Scientist: The target is peptidyl-tRNA hydrolase from Rhodosorus marinus: MVAFLRSTGTSLVLRQSGQICPRRKINIMSAAGSLDEEPMLQYVLVRRDLMTDMQWPLGSVITQGVHAAVGALWTYREHEDTKKYCSQSGGLETSASFSGDISDQMHTVVLGAKNEAELIKLAETLDNADKSYALWREHPENICTALATKPYHKSEIQPYFKKFRLLK

The starting binder is a nanobody, numbered sequentially along its chain: EVQLVESGGGLVQAGGSLRLSCAASGSTSGIMERGWYRQAPGKQRVVVASIIAKSLRFYSNSVKGRFTISRDNAKNTVYLQMNSLKPEDTAVYYCWLKGRSGKNYWGQGTQVTVSS

Where do they meet?

Colleague: On a helical face of the target, from E116 to D127, and on strands carrying Y133, L135, R137 and N142. The binder's CDR1 and CDR3 reach the helix, CDR2 spans helix and strands, and the framework meets target N142. All structures and changes in binding here are predictions, not measurements. Each step modifies the incumbent, the best design so far, and is compared with it.

Scientist: What does S55G+L56F+K98R+R100A do?

Colleague: It scores far below the starting design. In CDR2, S55 hydrogen-bonds to target D127 and L56 rests on target Y133 and L135. In CDR3, K98 and R100 form salt bridges with target E116 and E124. Glycine and alanine remove polar side chains, but the variant has no reliable pose, so the cause stays open.

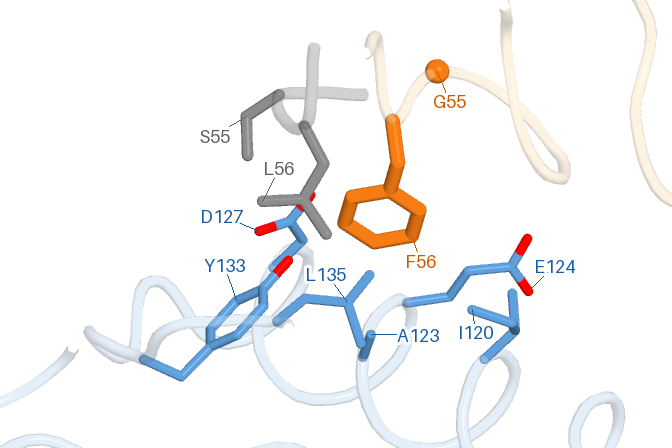
L56F and S55G near target D127, Y133 and L135, with old side chains gray, new ones orange and target residues blue. The close-ups each come from a single predicted structure, whose polar contacts are dashed; the text follows the consensus of the predictions, so the two can differ.

Scientist: And A53I+K54R+S55P+F58G, all in CDR2?

Colleague: That scores far below too, with no dependable pose. Binder K54 and S55 hold target D127 through backbone hydrogen bonds, which proline could disrupt. Glycine also removes the ring lying on target R137 and H139.

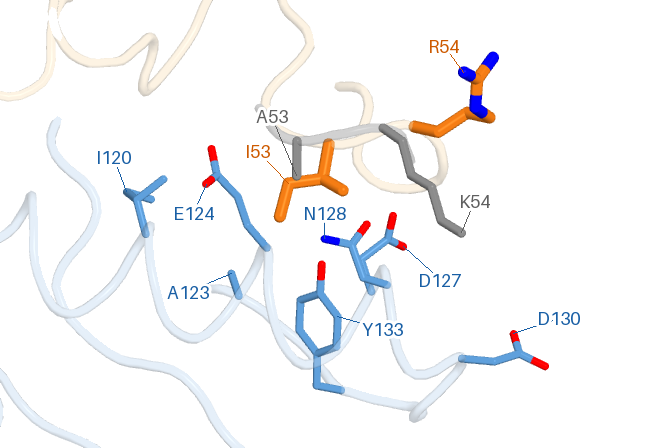
A53I and K54R near target E124, D127 and D130.

Scientist: What about I52V+F58Y+W96Y+R100S?

Colleague: It scores above the start and becomes the incumbent. Binder Y58 keeps the ring's packing and adds a hydrogen bond to target H139, while Y96 in CDR3 gains one to target N142. These may outweigh the looser contact of V52 with target I120 and the lost bonds to target E124 and D127, though no substitution is isolated.

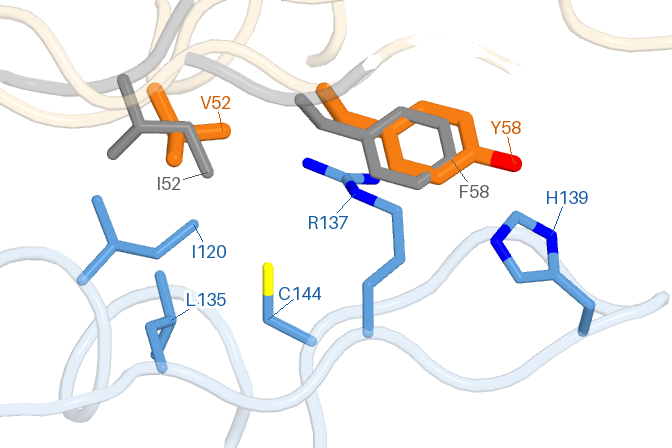
F58Y and I52V beside target I120, L135, R137 and H139.

Scientist: How does K54R+Y58P fare?

Colleague: It scores below the incumbent. Binder R54 gains a salt bridge to target D130, but P58 only grazes target R137, and hydrogen bonds to target R137, H139 and N142 disappear. Gains at the helix apparently fail to cover losses on the strands.

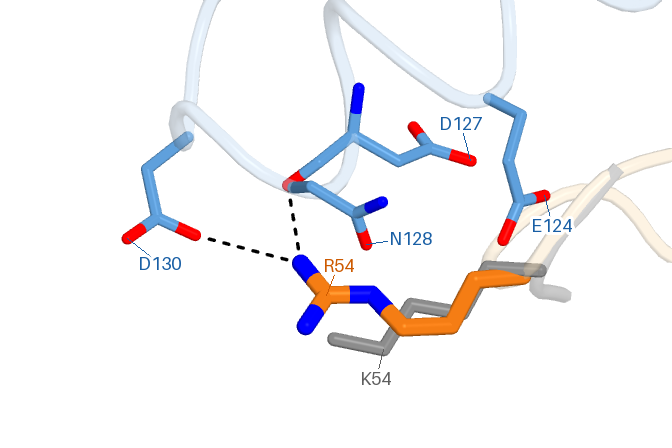
K54R beside target E124, D127 and D130.

Scientist: And S50W+Y96S?

Colleague: Far below, without a trustworthy pose. Binder S50, in CDR2, hydrogen-bonds to target R137, and tryptophan may crowd that spot. Serine at 96 may also be too short to reach target N142.

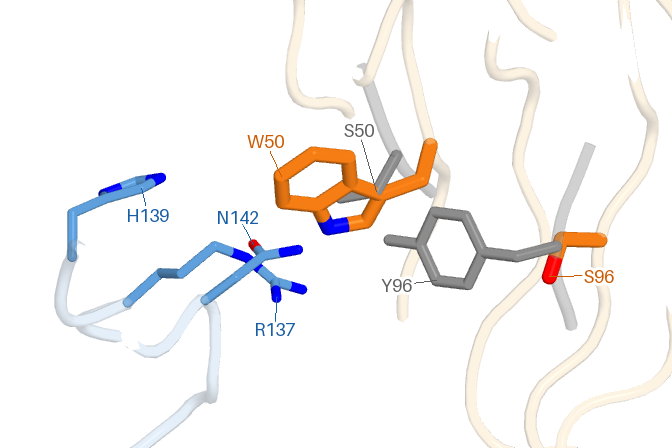
S50W and Y96S near target R137, H139 and N142.

Scientist: What happens with S50V+S100Y?

Colleague: This pair scores above the incumbent and replaces it. Binder V50 trades its hydrogen bond for packing against target R137. Where S100 only brushed target A117, Y100 lies on A117 and K121 and hydrogen-bonds to E124. Binder Y58 also leaves target H139 and bonds to the backbone of L135. Arginine and lysine have long hydrocarbon stems, which may explain why valine and a ring suit these charged neighbours.

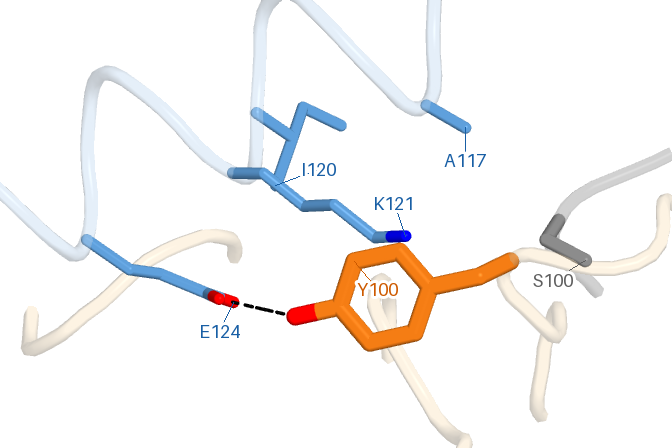
S100Y beside target A117, I120, K121 and E124.

Scientist: Where does S55R+L56I land?

Colleague: It scores about level, so the incumbent stays. Binder S55 has no stable contact by now, and R55 only skims target D127. Binder I56 keeps target Y133 but loses its packing on L135, perhaps offset by new packing elsewhere in CDR2.

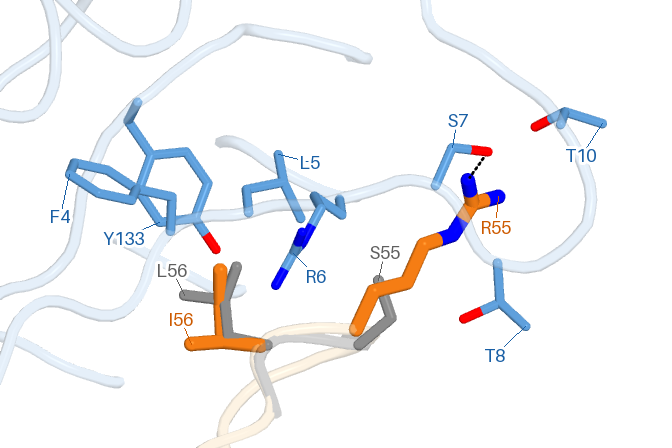
L56I and S55R with target Y133 and residues F4 to T8, the old binder overlaid on the new pose.

Scientist: And V50S+R57I?

Colleague: That scores far below. Binder S50 again hydrogen-bonds to target R137, and Y58 swings from the target's L135 backbone back to H139. This suggests valine helps position the tyrosine. Neither residue at binder position 57 holds a steady contact, but an indirect effect there remains possible.

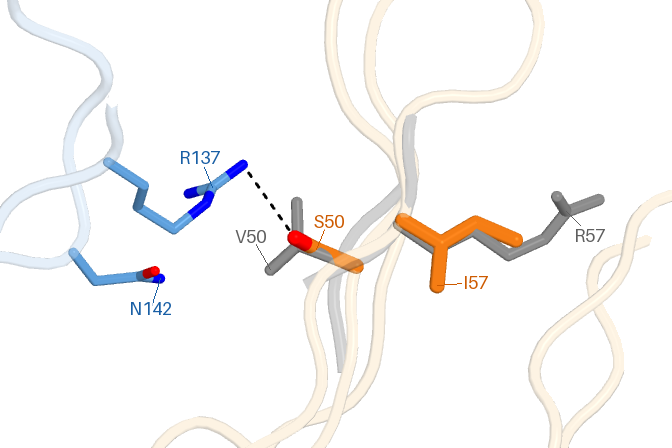
V50S and R57I near target R137 and N142.

Scientist: What does E33D+V50S+A53G+L56I give?

Colleague: A design scoring far below the incumbent, with an uncertain pose. Binder E33, in CDR1, forms a salt bridge with target R137, and the shorter aspartate might not reach. Valine's packing on that arginine goes as well, so the blame can't be divided.

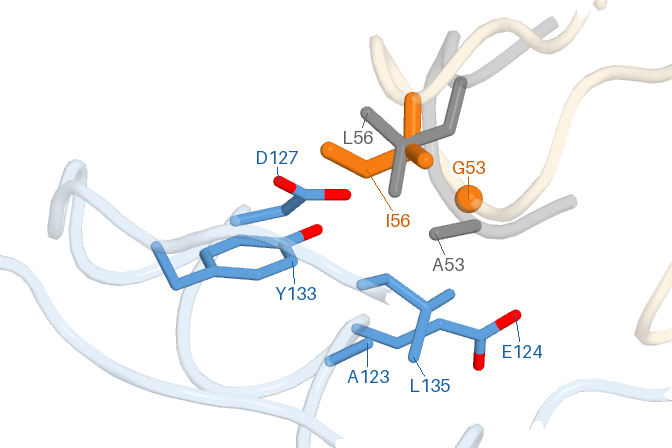
L56I and A53G near target A123, E124, Y133 and L135.

Scientist: And A53G+L56I by themselves?

Colleague: They also score far below. Binder I56 still packs on target Y133 and L135, but the pose moves, K54 releases target D127 and Y58 loses its bond to target L135. Since L56I appeared in a step that scored level, glycine is the likelier cause. Binder A53 touches the target only lightly, yet its methyl group may steady the loop.

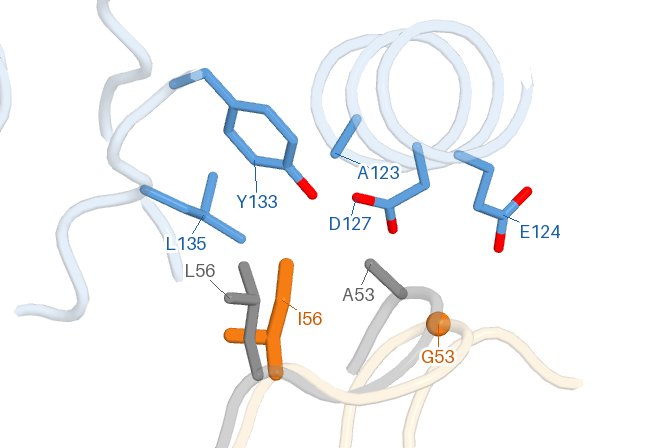
L56I and A53G with target E124, D127, Y133 and L135.

Scientist: What about K98S+Y100P in CDR3?

Colleague: The score falls far below, and no convincing pose emerges. Serine cannot replace binder K98's salt bridge with target E116, and proline lacks the ring and hydroxyl that Y100 sets against the target helix.

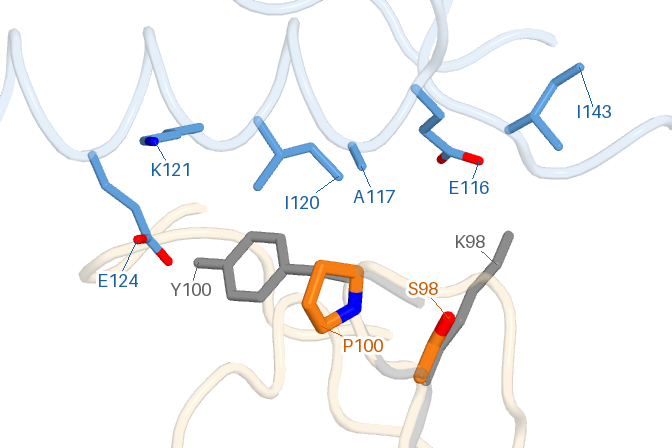
Y100P and K98S near target E116, A117, K121 and E124.

Scientist: And E33D+A53K+Y58I+Y100D?

Colleague: Far below, again with the pose unresolved. Both binder tyrosines lose their rings, the partner of target R137 is shortened, and D100 would put a negative charge near target E124. Any of these could matter, as could the bulk of binder K53.

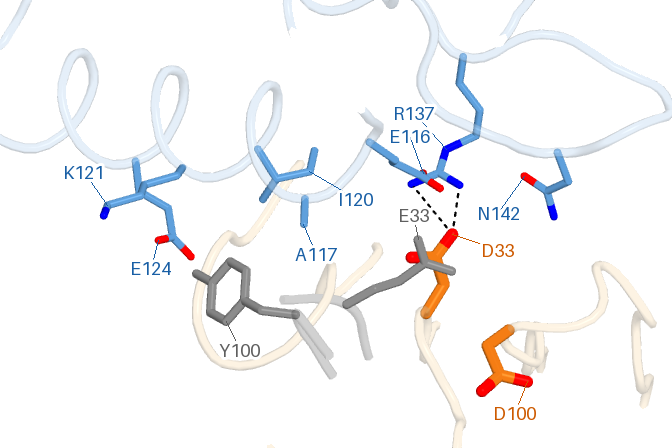
E33D and Y100D near target E116, E124 and R137.

Scientist: How does E33H+Y58L compare?

Colleague: It scores far below, with no reliable pose to inspect. Both positions contact target R137 in the incumbent. Histidine gives up the negative charge, and leucine has no hydroxyl for the target's L135 backbone.

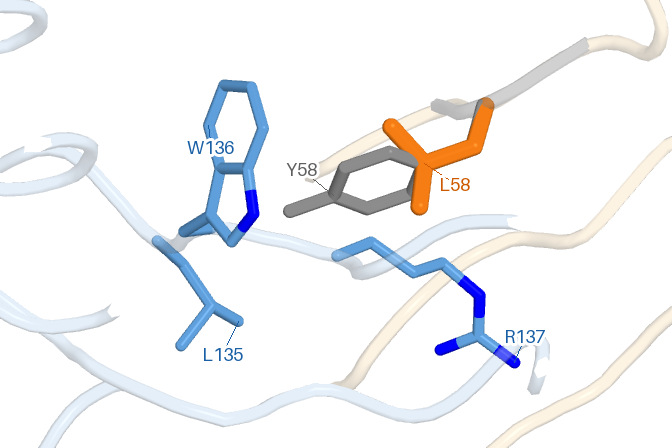
Y58L beside target L135, W136 and R137, the variant overlaid on the earlier pose.

Scientist: What about L56I+Y96W?

Colleague: It scores above the incumbent and is carried forward. Binder I56 packs on target Y133 and L135, just as leucine did. Binder Y96 by now only grazes target R137, and the restored tryptophan lightly touches R137 and N142. Such small contact changes don't explain the gain.

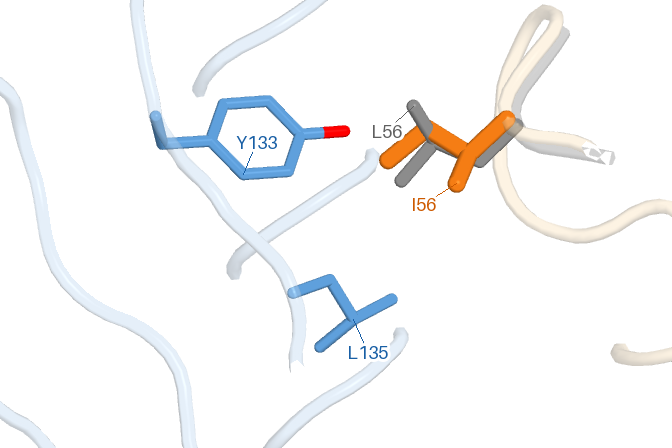
L56I against target Y133 and L135.

Scientist: And M32F+E33T+V50A+Y58F?

Colleague: That scores far below, and its pose is uncertain. Binder M32, in CDR1, lies on target E116, A117 and I120, where a rigid ring may fit less well. The other substitutions remove a charge, some packing and a hydroxyl around target R137 and L135.

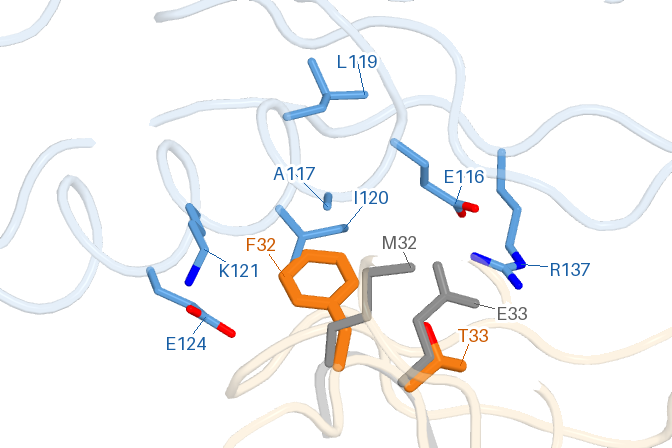
M32F and E33T near target E116, I120 and R137, the variant overlaid on the earlier pose.

Scientist: What does I56L+K98R do?

Colleague: It scores below the incumbent. Binder L56 keeps the packing on target Y133 and L135, and R98 keeps the salt bridge to target E116. Binder V52 gains packing on target I120, but Y58 loses its bond to the target's L135 backbone, which may account for the drop.

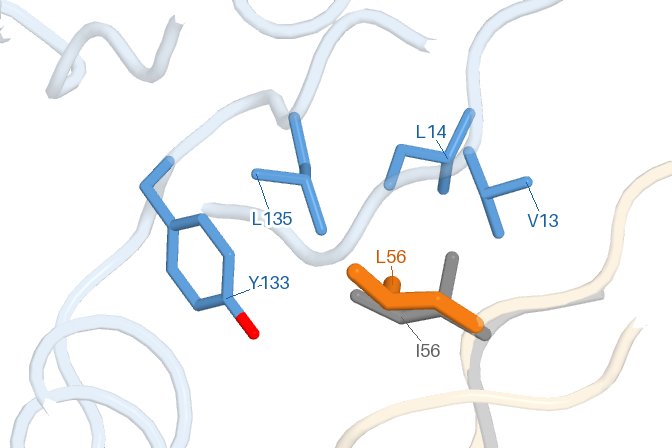
I56L with target V13, L14, Y133 and L135, the old binder overlaid on the new pose.

Scientist: And E33R+Y58W?

Colleague: Far below, with no credible pose. Binder E33 sits near the like-charged target E116, but reversing its charge would set arginine against target R137. Tryptophan also drops the hydroxyl of binder Y58. Every step altering E33 scores far below, though always alongside other substitutions.

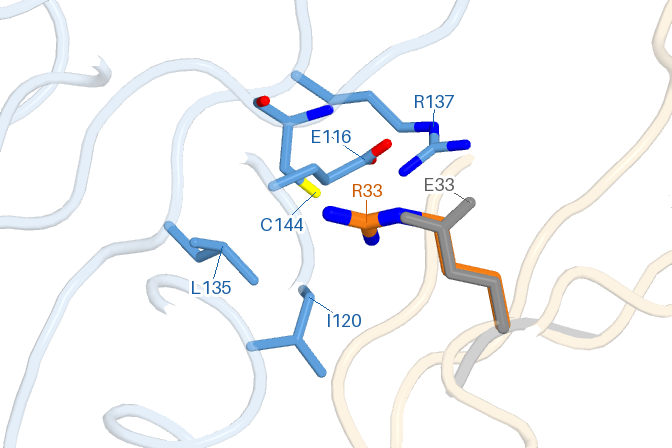
E33R near target E116, L135 and R137, the variant overlaid on the earlier pose.

Scientist: Which design is best overall?

Colleague: The one from the L56I+Y96W step. It differs from the start by S50V+I52V+L56I+F58Y+R100Y, scores far above it and has a confidently predicted interface: EVQLVESGGGLVQAGGSLRLSCAASGSTSGIMERGWYRQAPGKQRVVVAVIVAKSIRYYSNSVKGRFTISRDNAKNTVYLQMNSLKPEDTAVYYCWLKGYSGKNYWGQGTQVTVSS

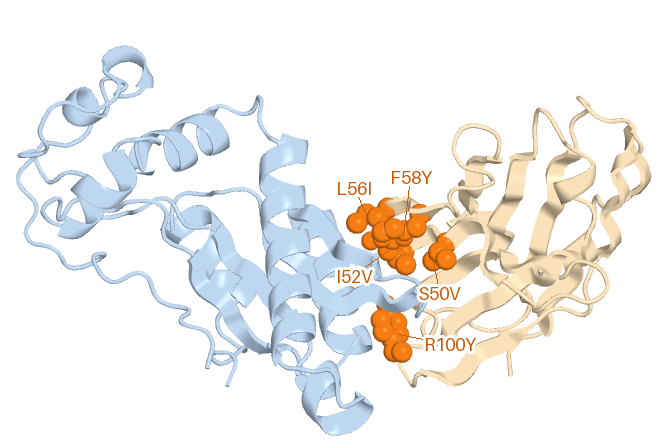
The final complex, target pale blue and binder pale orange, with side chains that differ from the start as orange spheres.

Scientist: So what does this target want from a binder?

Colleague: The predictions favor surrounding target R137 with an acid at binder position 33, valine at 50 and tyrosine at 58, whose hydroxyl can reach the L135 backbone. Target Y133 and L135 suit a branched hydrophobic side chain at binder 56. Along the target helix, the favored design has methionine at 32 against I120, lysine at 98 pairing with E116, tyrosine at 100 spanning A117, K121 and E124, and the backbone of 54 holding D127. Framework Y37 and V47 meet target N142.

With most substitutions seen only in combination, the cautions are inferences. The predictions argue against glycine at 53, proline at contact positions, very bulky residues at 50, and giving up E33 or either of the tyrosines at 58 and 100.